User: The target is adenylate cyclase.

Target sequence: MGVNVEIKAKCQNHDYVRSALEREKAVFVGVDNQVDTYFNTSRGRLKLREGMIEKALIYYERPDKPGPKRSSVWLYQVSNPKPLRNLLEKALGVRVVVRKRREIYRVGNVKIHLDEVPGLGWFLEVEAADEGGLIGERRLRAQCEHYLKLFGVRMEDLVATSYGDMLLETKSNNSGKCNHQAV

Starting binder: SEKERLRKEYYELLKKILRKAEKAYKRGDLKNFVTREEVDRLNELGMELLDLFSEAGQKRGEKVVSLLQQVMYTPELFEEFKKEIEELIEIVKN

Reply: All structures and binding effects here are computed predictions that experiments would have to confirm.

User: What does E62K do to the binder?

Reply: E62, in helix 3, rests against the target's M52 and I53. The substitution is predicted to be severely damaging, so the starting design remains the incumbent. No reliable binding mode emerges for the mutant. One possibility is that reversing the charge repels the target's nearby K55.

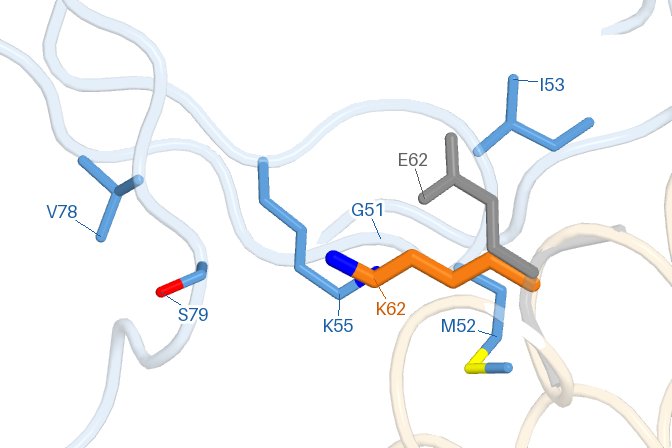
E62K overlaid on the incumbent's pose, with the old side chain gray, the new one orange and target residues, including M52, I53 and K55, blue. Each close-up shows one of several predicted models, with close polar atoms joined by dashes; the text follows the consensus of the predictions, so the two can differ.

User: What about E55S?

Reply: E55, also in helix 3, leans on S79 in a target loop. The mutant ranks about level with the incumbent and is not kept. Serine only grazes S79, and the binder's N43 loses its hydrogen bond to the backbone of target N33. The long acidic side chain seems to contribute little here.

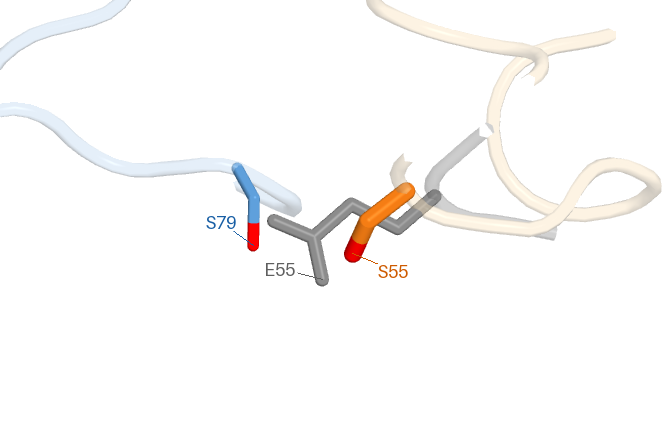
E55S beside target S79.

User: How does D40S fare?

Reply: D40, in helix 2, hydrogen-bonds to target N33 and lies against target R101, forming a salt bridge. Serine is expected to reduce affinity, so D40 stays. The mutant's placement is uncertain, but a short, neutral side chain probably cannot replace the charge pairing.

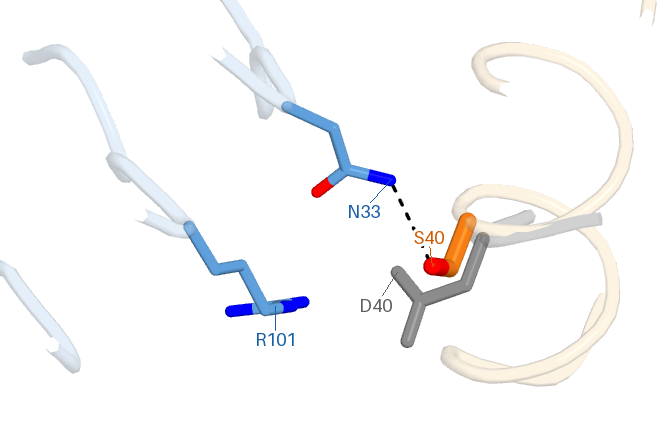
D40S with target N33 and R101.

User: And L50Q?

Reply: L50, in helix 2, nestles against the target's K55 and P81. This mutant ranks far lower and is dropped, with no dependable complex to inspect. Leucine likely suits the proline ring and the hydrocarbon stretch of the lysine, where a polar amide would be costly to bury.

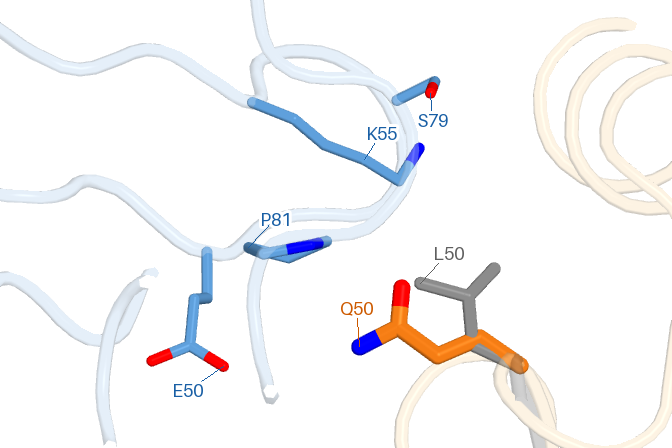
L50Q superimposed on the incumbent's pose, near target K55 and P81.

User: What happens with R36W?

Reply: R36, in helix 2, forms a salt bridge with target E116 and touches target R101 despite their like charges. Tryptophan is predicted to diminish binding sharply, and R36 stays. The new contacts are unresolved, though losing the salt bridge and crowding a charged patch with a bulky ring could both contribute.

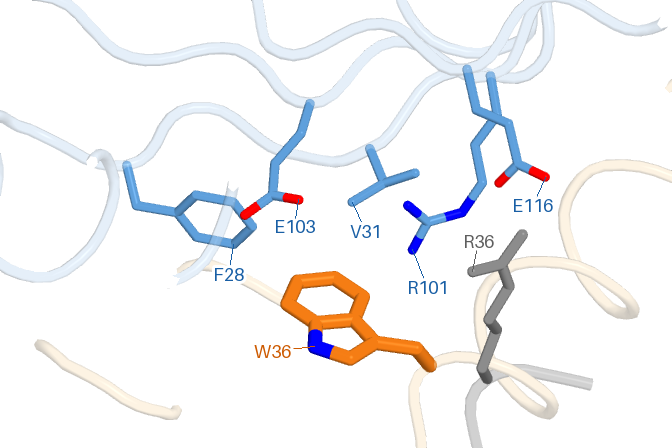
R36W among target residues including R101, E103 and E116.

User: And R36P at the same position?

Reply: This also removes the arginine's contacts with target E116 and R101. The mutant ranks lower than the incumbent and is set aside. It has no well-defined position on the target. Proline cannot pair with E116 and may also disturb the binder's helix.

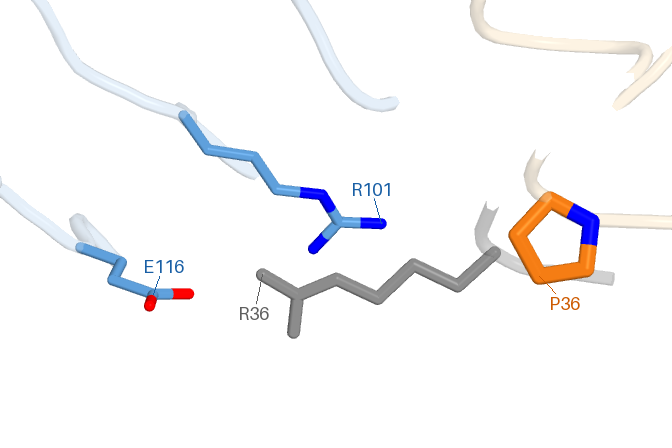
R36P facing target R101 and E116.

User: How does E62L compare?

Reply: The glutamate being replaced touches the target's hydrophobic M52 and I53. Leucine is expected to reduce affinity greatly, so E62 remains. No trustworthy arrangement is predicted. Since leucine and lysine both fare badly, the negative charge probably matters more than matching those nonpolar neighbours.

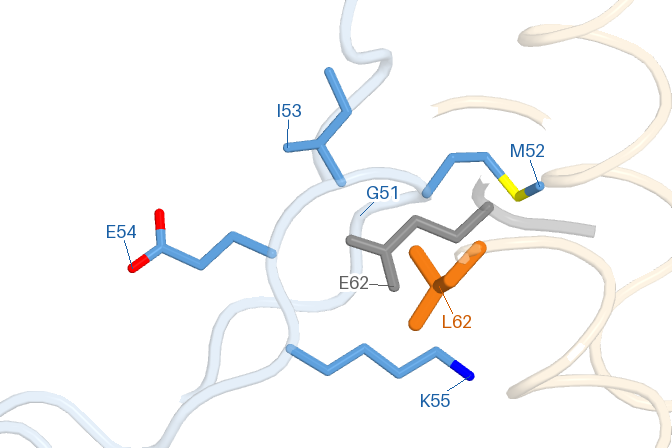
E62L near target residues including M52, I53 and K55.

User: What does V65M do?

Reply: V65, in helix 3, also sits against target M52 and I53. Methionine is predicted to be tolerated, with no clear gain, and the incumbent stands. It keeps contact with M52 but not I53. Binder N43 gains a hydrogen bond to the backbone of target V31, while binder D40 and E62 lose their packing against target R101 and I53, respectively. These changes may roughly cancel.

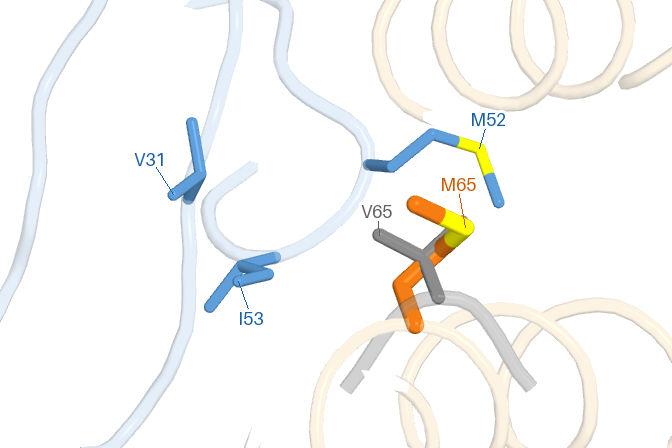
V65M with target V31, M52 and I53.

User: What is the prediction for R36E?

Reply: R36 pairs with target E116 while lying close to the positive target R101. The reversal is predicted to be damaging and is not adopted. The bound geometry is unclear, but glutamate may lose more beside E116 than it gains beside R101. Tryptophan, proline and glutamate all forfeit the E116 salt bridge, which suggests a shared cause.

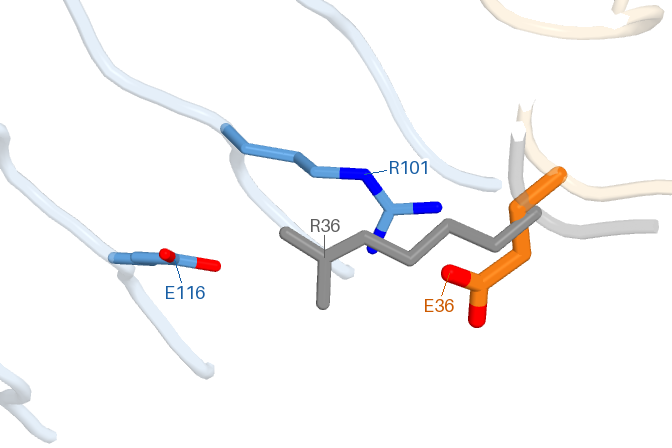
R36E alongside target R101 and E116.

User: What about Y73K?

Reply: Y73, in helix 3, lies against F28 on a target strand. Lysine is expected to enhance affinity, making this mutant the incumbent. K73 still contacts F28, and binder Q70 gains a hydrogen bond to that residue's backbone. Binder D40 loses its packing against target R101, and binder N43 its bond to the backbone of target N33. Attraction to the target's nearby E22 might help, but no salt bridge is modelled, so the reason is uncertain.

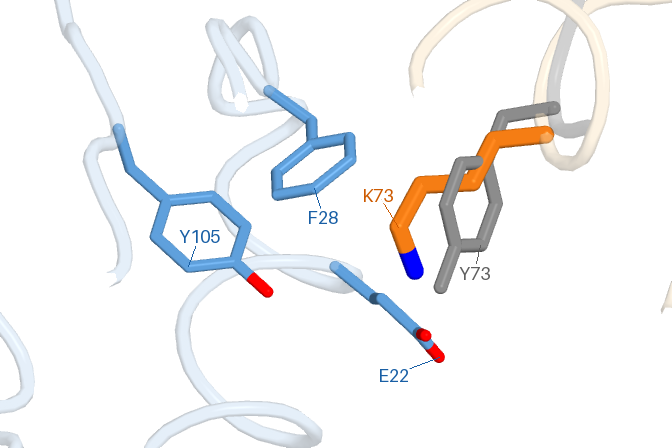
Y73K with target E22, F28 and Y105.

User: How does M47F fare?

Reply: M47, in helix 2, fits against the target's E50, G51, M52 and K55. Phenylalanine ranks far lower, so methionine stays. The mutant cannot be placed with confidence. A flexible chain can probably follow this surface in a way that a rigid ring cannot.

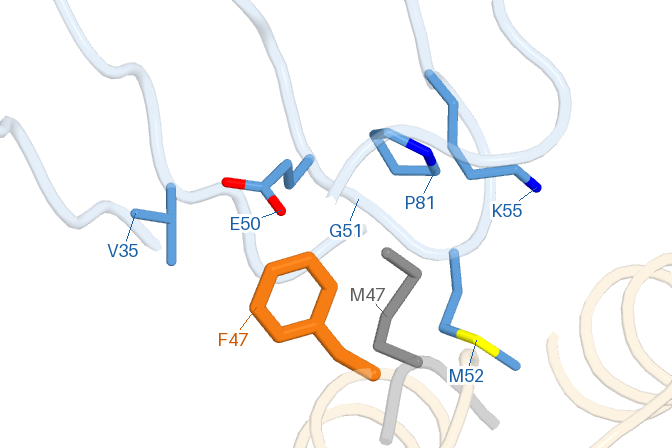
M47F amid target residues including E50, G51, M52 and K55.

User: And Q58I?

Reply: Q58, in helix 3, only brushes target S79. The substitution is predicted to boost binding and joins Y73K in the incumbent. I58 settles against S79, binder L50 reaches target N80, and binder E62 trades its contact with target I53 for a salt bridge to target K55. The branched side chain may seat this part of the binder more snugly against the loop.

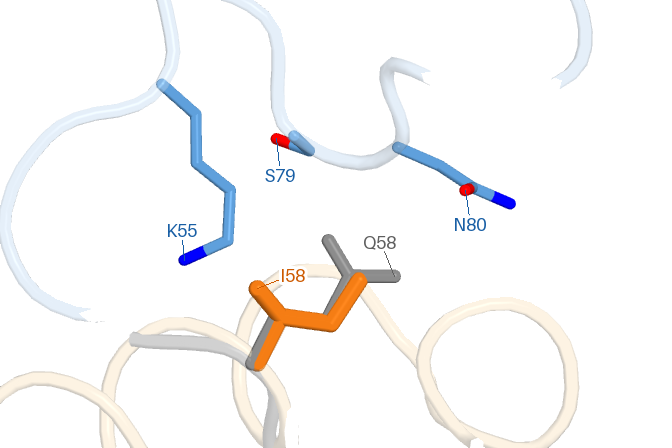
Q58I near target K55, S79 and N80.

User: What happens with E48V?

Reply: E48, in helix 2, makes only glancing contact with target K82. Valine is predicted to diminish binding and is left out. It has no persistent target contact, and binder L50 and I58 lose touch with target N80 and S79, respectively. Weaker long-range attraction to K82, or valine's poorer fit to a helix, might shift this edge of the interface.

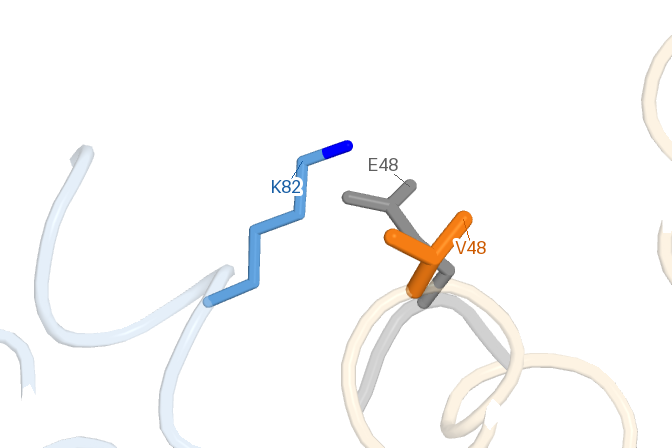
E48V beside target K82.

User: What does L50E do?

Reply: L50 now contacts target K55, N80 and P81. A large reduction in affinity is expected, and the incumbent is unchanged. The prediction settles on no convincing complex. Together with the glutamine result, this suggests that the position needs a nonpolar side chain, even with a target lysine close by.

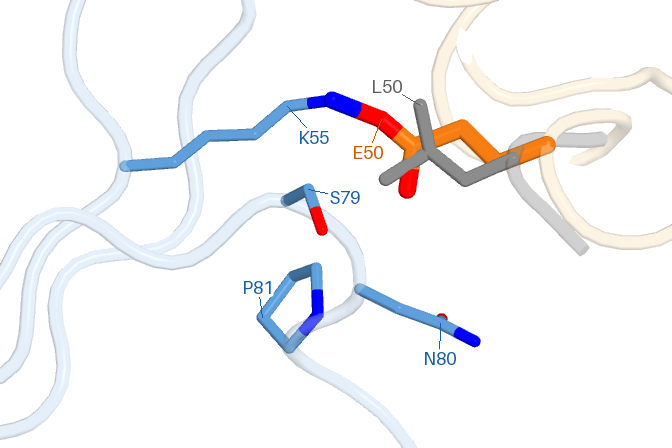
L50E with target K55, S79, N80 and P81.

User: How does D40L compare?

Reply: In the incumbent, D40 has a hydrogen bond to target N33 and a salt bridge to target R101. Leucine is predicted to be highly damaging, so aspartate is retained. The mutant's contacts cannot be read reliably. Like serine, leucine lacks the charge, and its side chain cannot hydrogen-bond either, which plausibly adds to the cost.

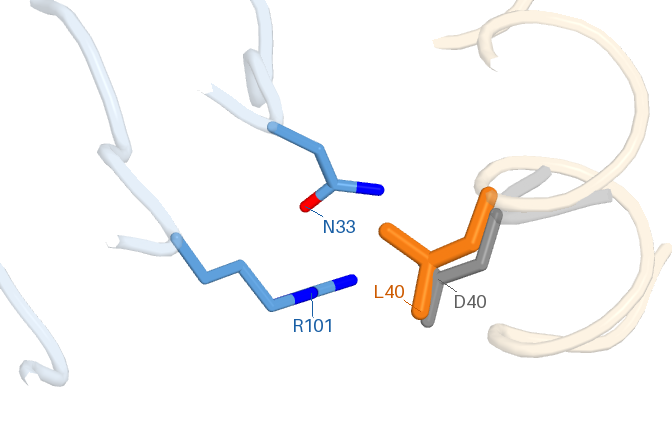
D40L overlaid on the incumbent's pose, with target N33 and R101.

User: What about G61A?

Reply: G61, in helix 3, scarcely reaches target M52. The mutant ranks higher, and G61A is carried forward. Alanine still only skims M52, although binder E62 now also rests against target K55. The contacts explain little, and alanine may simply steady the helix better than flexible glycine does.

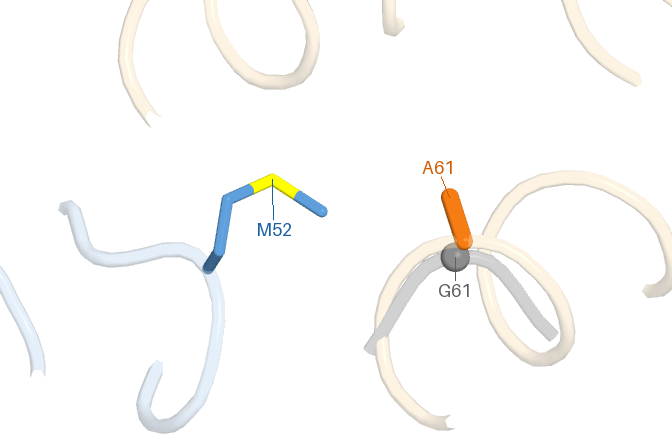
G61A next to target M52.

User: What is the prediction for V65F?

Reply: V65 still lies against target M52 and I53. Phenylalanine is expected to enhance affinity greatly and enters the incumbent. It touches both residues. Binder N43 regains its backbone hydrogen bond and close contact with target N33, while binder E62 keeps its salt bridge to target K55 but loses the packing. The ring probably covers this hydrophobic patch more fully. Size alone may not suffice, since methionine lost I53 and brought no gain, albeit in an earlier incumbent.

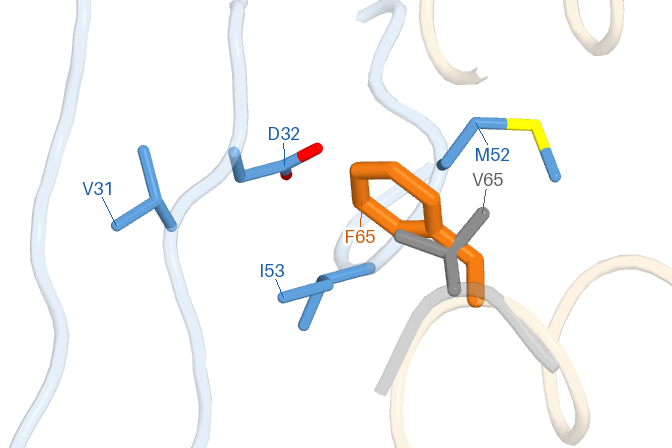
V65F with target V31, D32, M52 and I53.

User: And V71I?

Reply: V71, in helix 3, has no lasting contact with the target. Predicted binding is essentially unchanged, so the incumbent stands. Isoleucine does not engage the target either, which likely explains why this conservative substitution matters so little.

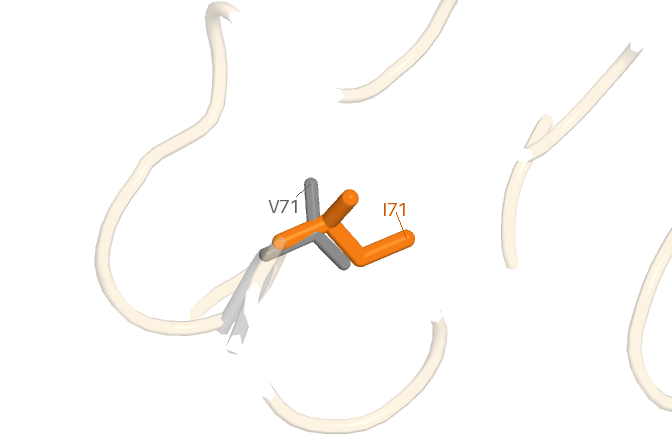
V71I, with no target residue close enough to be drawn.

User: Which design ranks highest overall?

Reply: The Q58I+G61A+V65F+Y73K mutant, which ranks far higher than the starting binder and has a confidently predicted interface.

Its sequence: SEKERLRKEYYELLKKILRKAEKAYKRGDLKNFVTREEVDRLNELGMELLDLFSEAGIKRAEKVFSLLQQVMKTPELFEEFKKEIEELIEIVKN

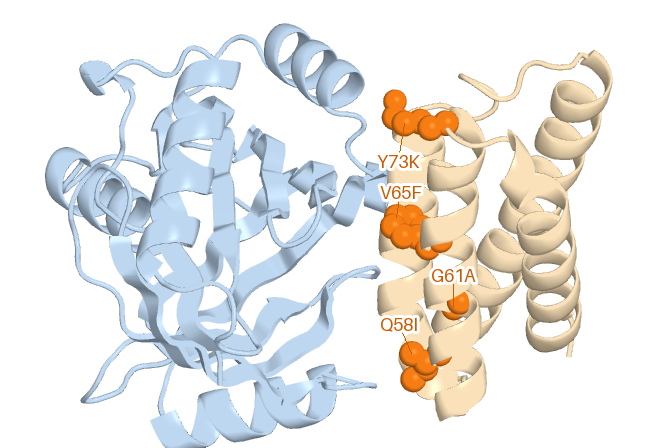
The whole final complex, with the target pale blue, the binder pale orange and the side chains of Q58I+G61A+V65F+Y73K as orange spheres.

User: What does this target want from a binder?

Reply: On binder helix 2, the predictions favor complementary charges, with R36 facing target E116 and D40 facing target R101. Binder D40 and N43 also hydrogen-bond to target N33. Further along, they favor a flexible, nonpolar M47 against target E50, G51, M52 and K55, and a hydrophobic L50 against target K55, N80 and P81.

On binder helix 3, the largest predicted gain comes from aromatic F65 over target M52 and I53. Also favored are acidic E62 beside target K55, nonpolar I58 at target S79, alanine over glycine at 61, and K73 against target F28. Binder Q69 and Q70 hydrogen-bond to the target backbone at V31 and V29, though neither they nor N43 are tested by substitution. Binder positions 55 and 71 tolerate the replacements tried.

The predictions argue against removing the binder's charges at 36, 40 and 62, putting polar groups at 50, placing a rigid ring at 47, or exchanging the peripheral E48 for valine.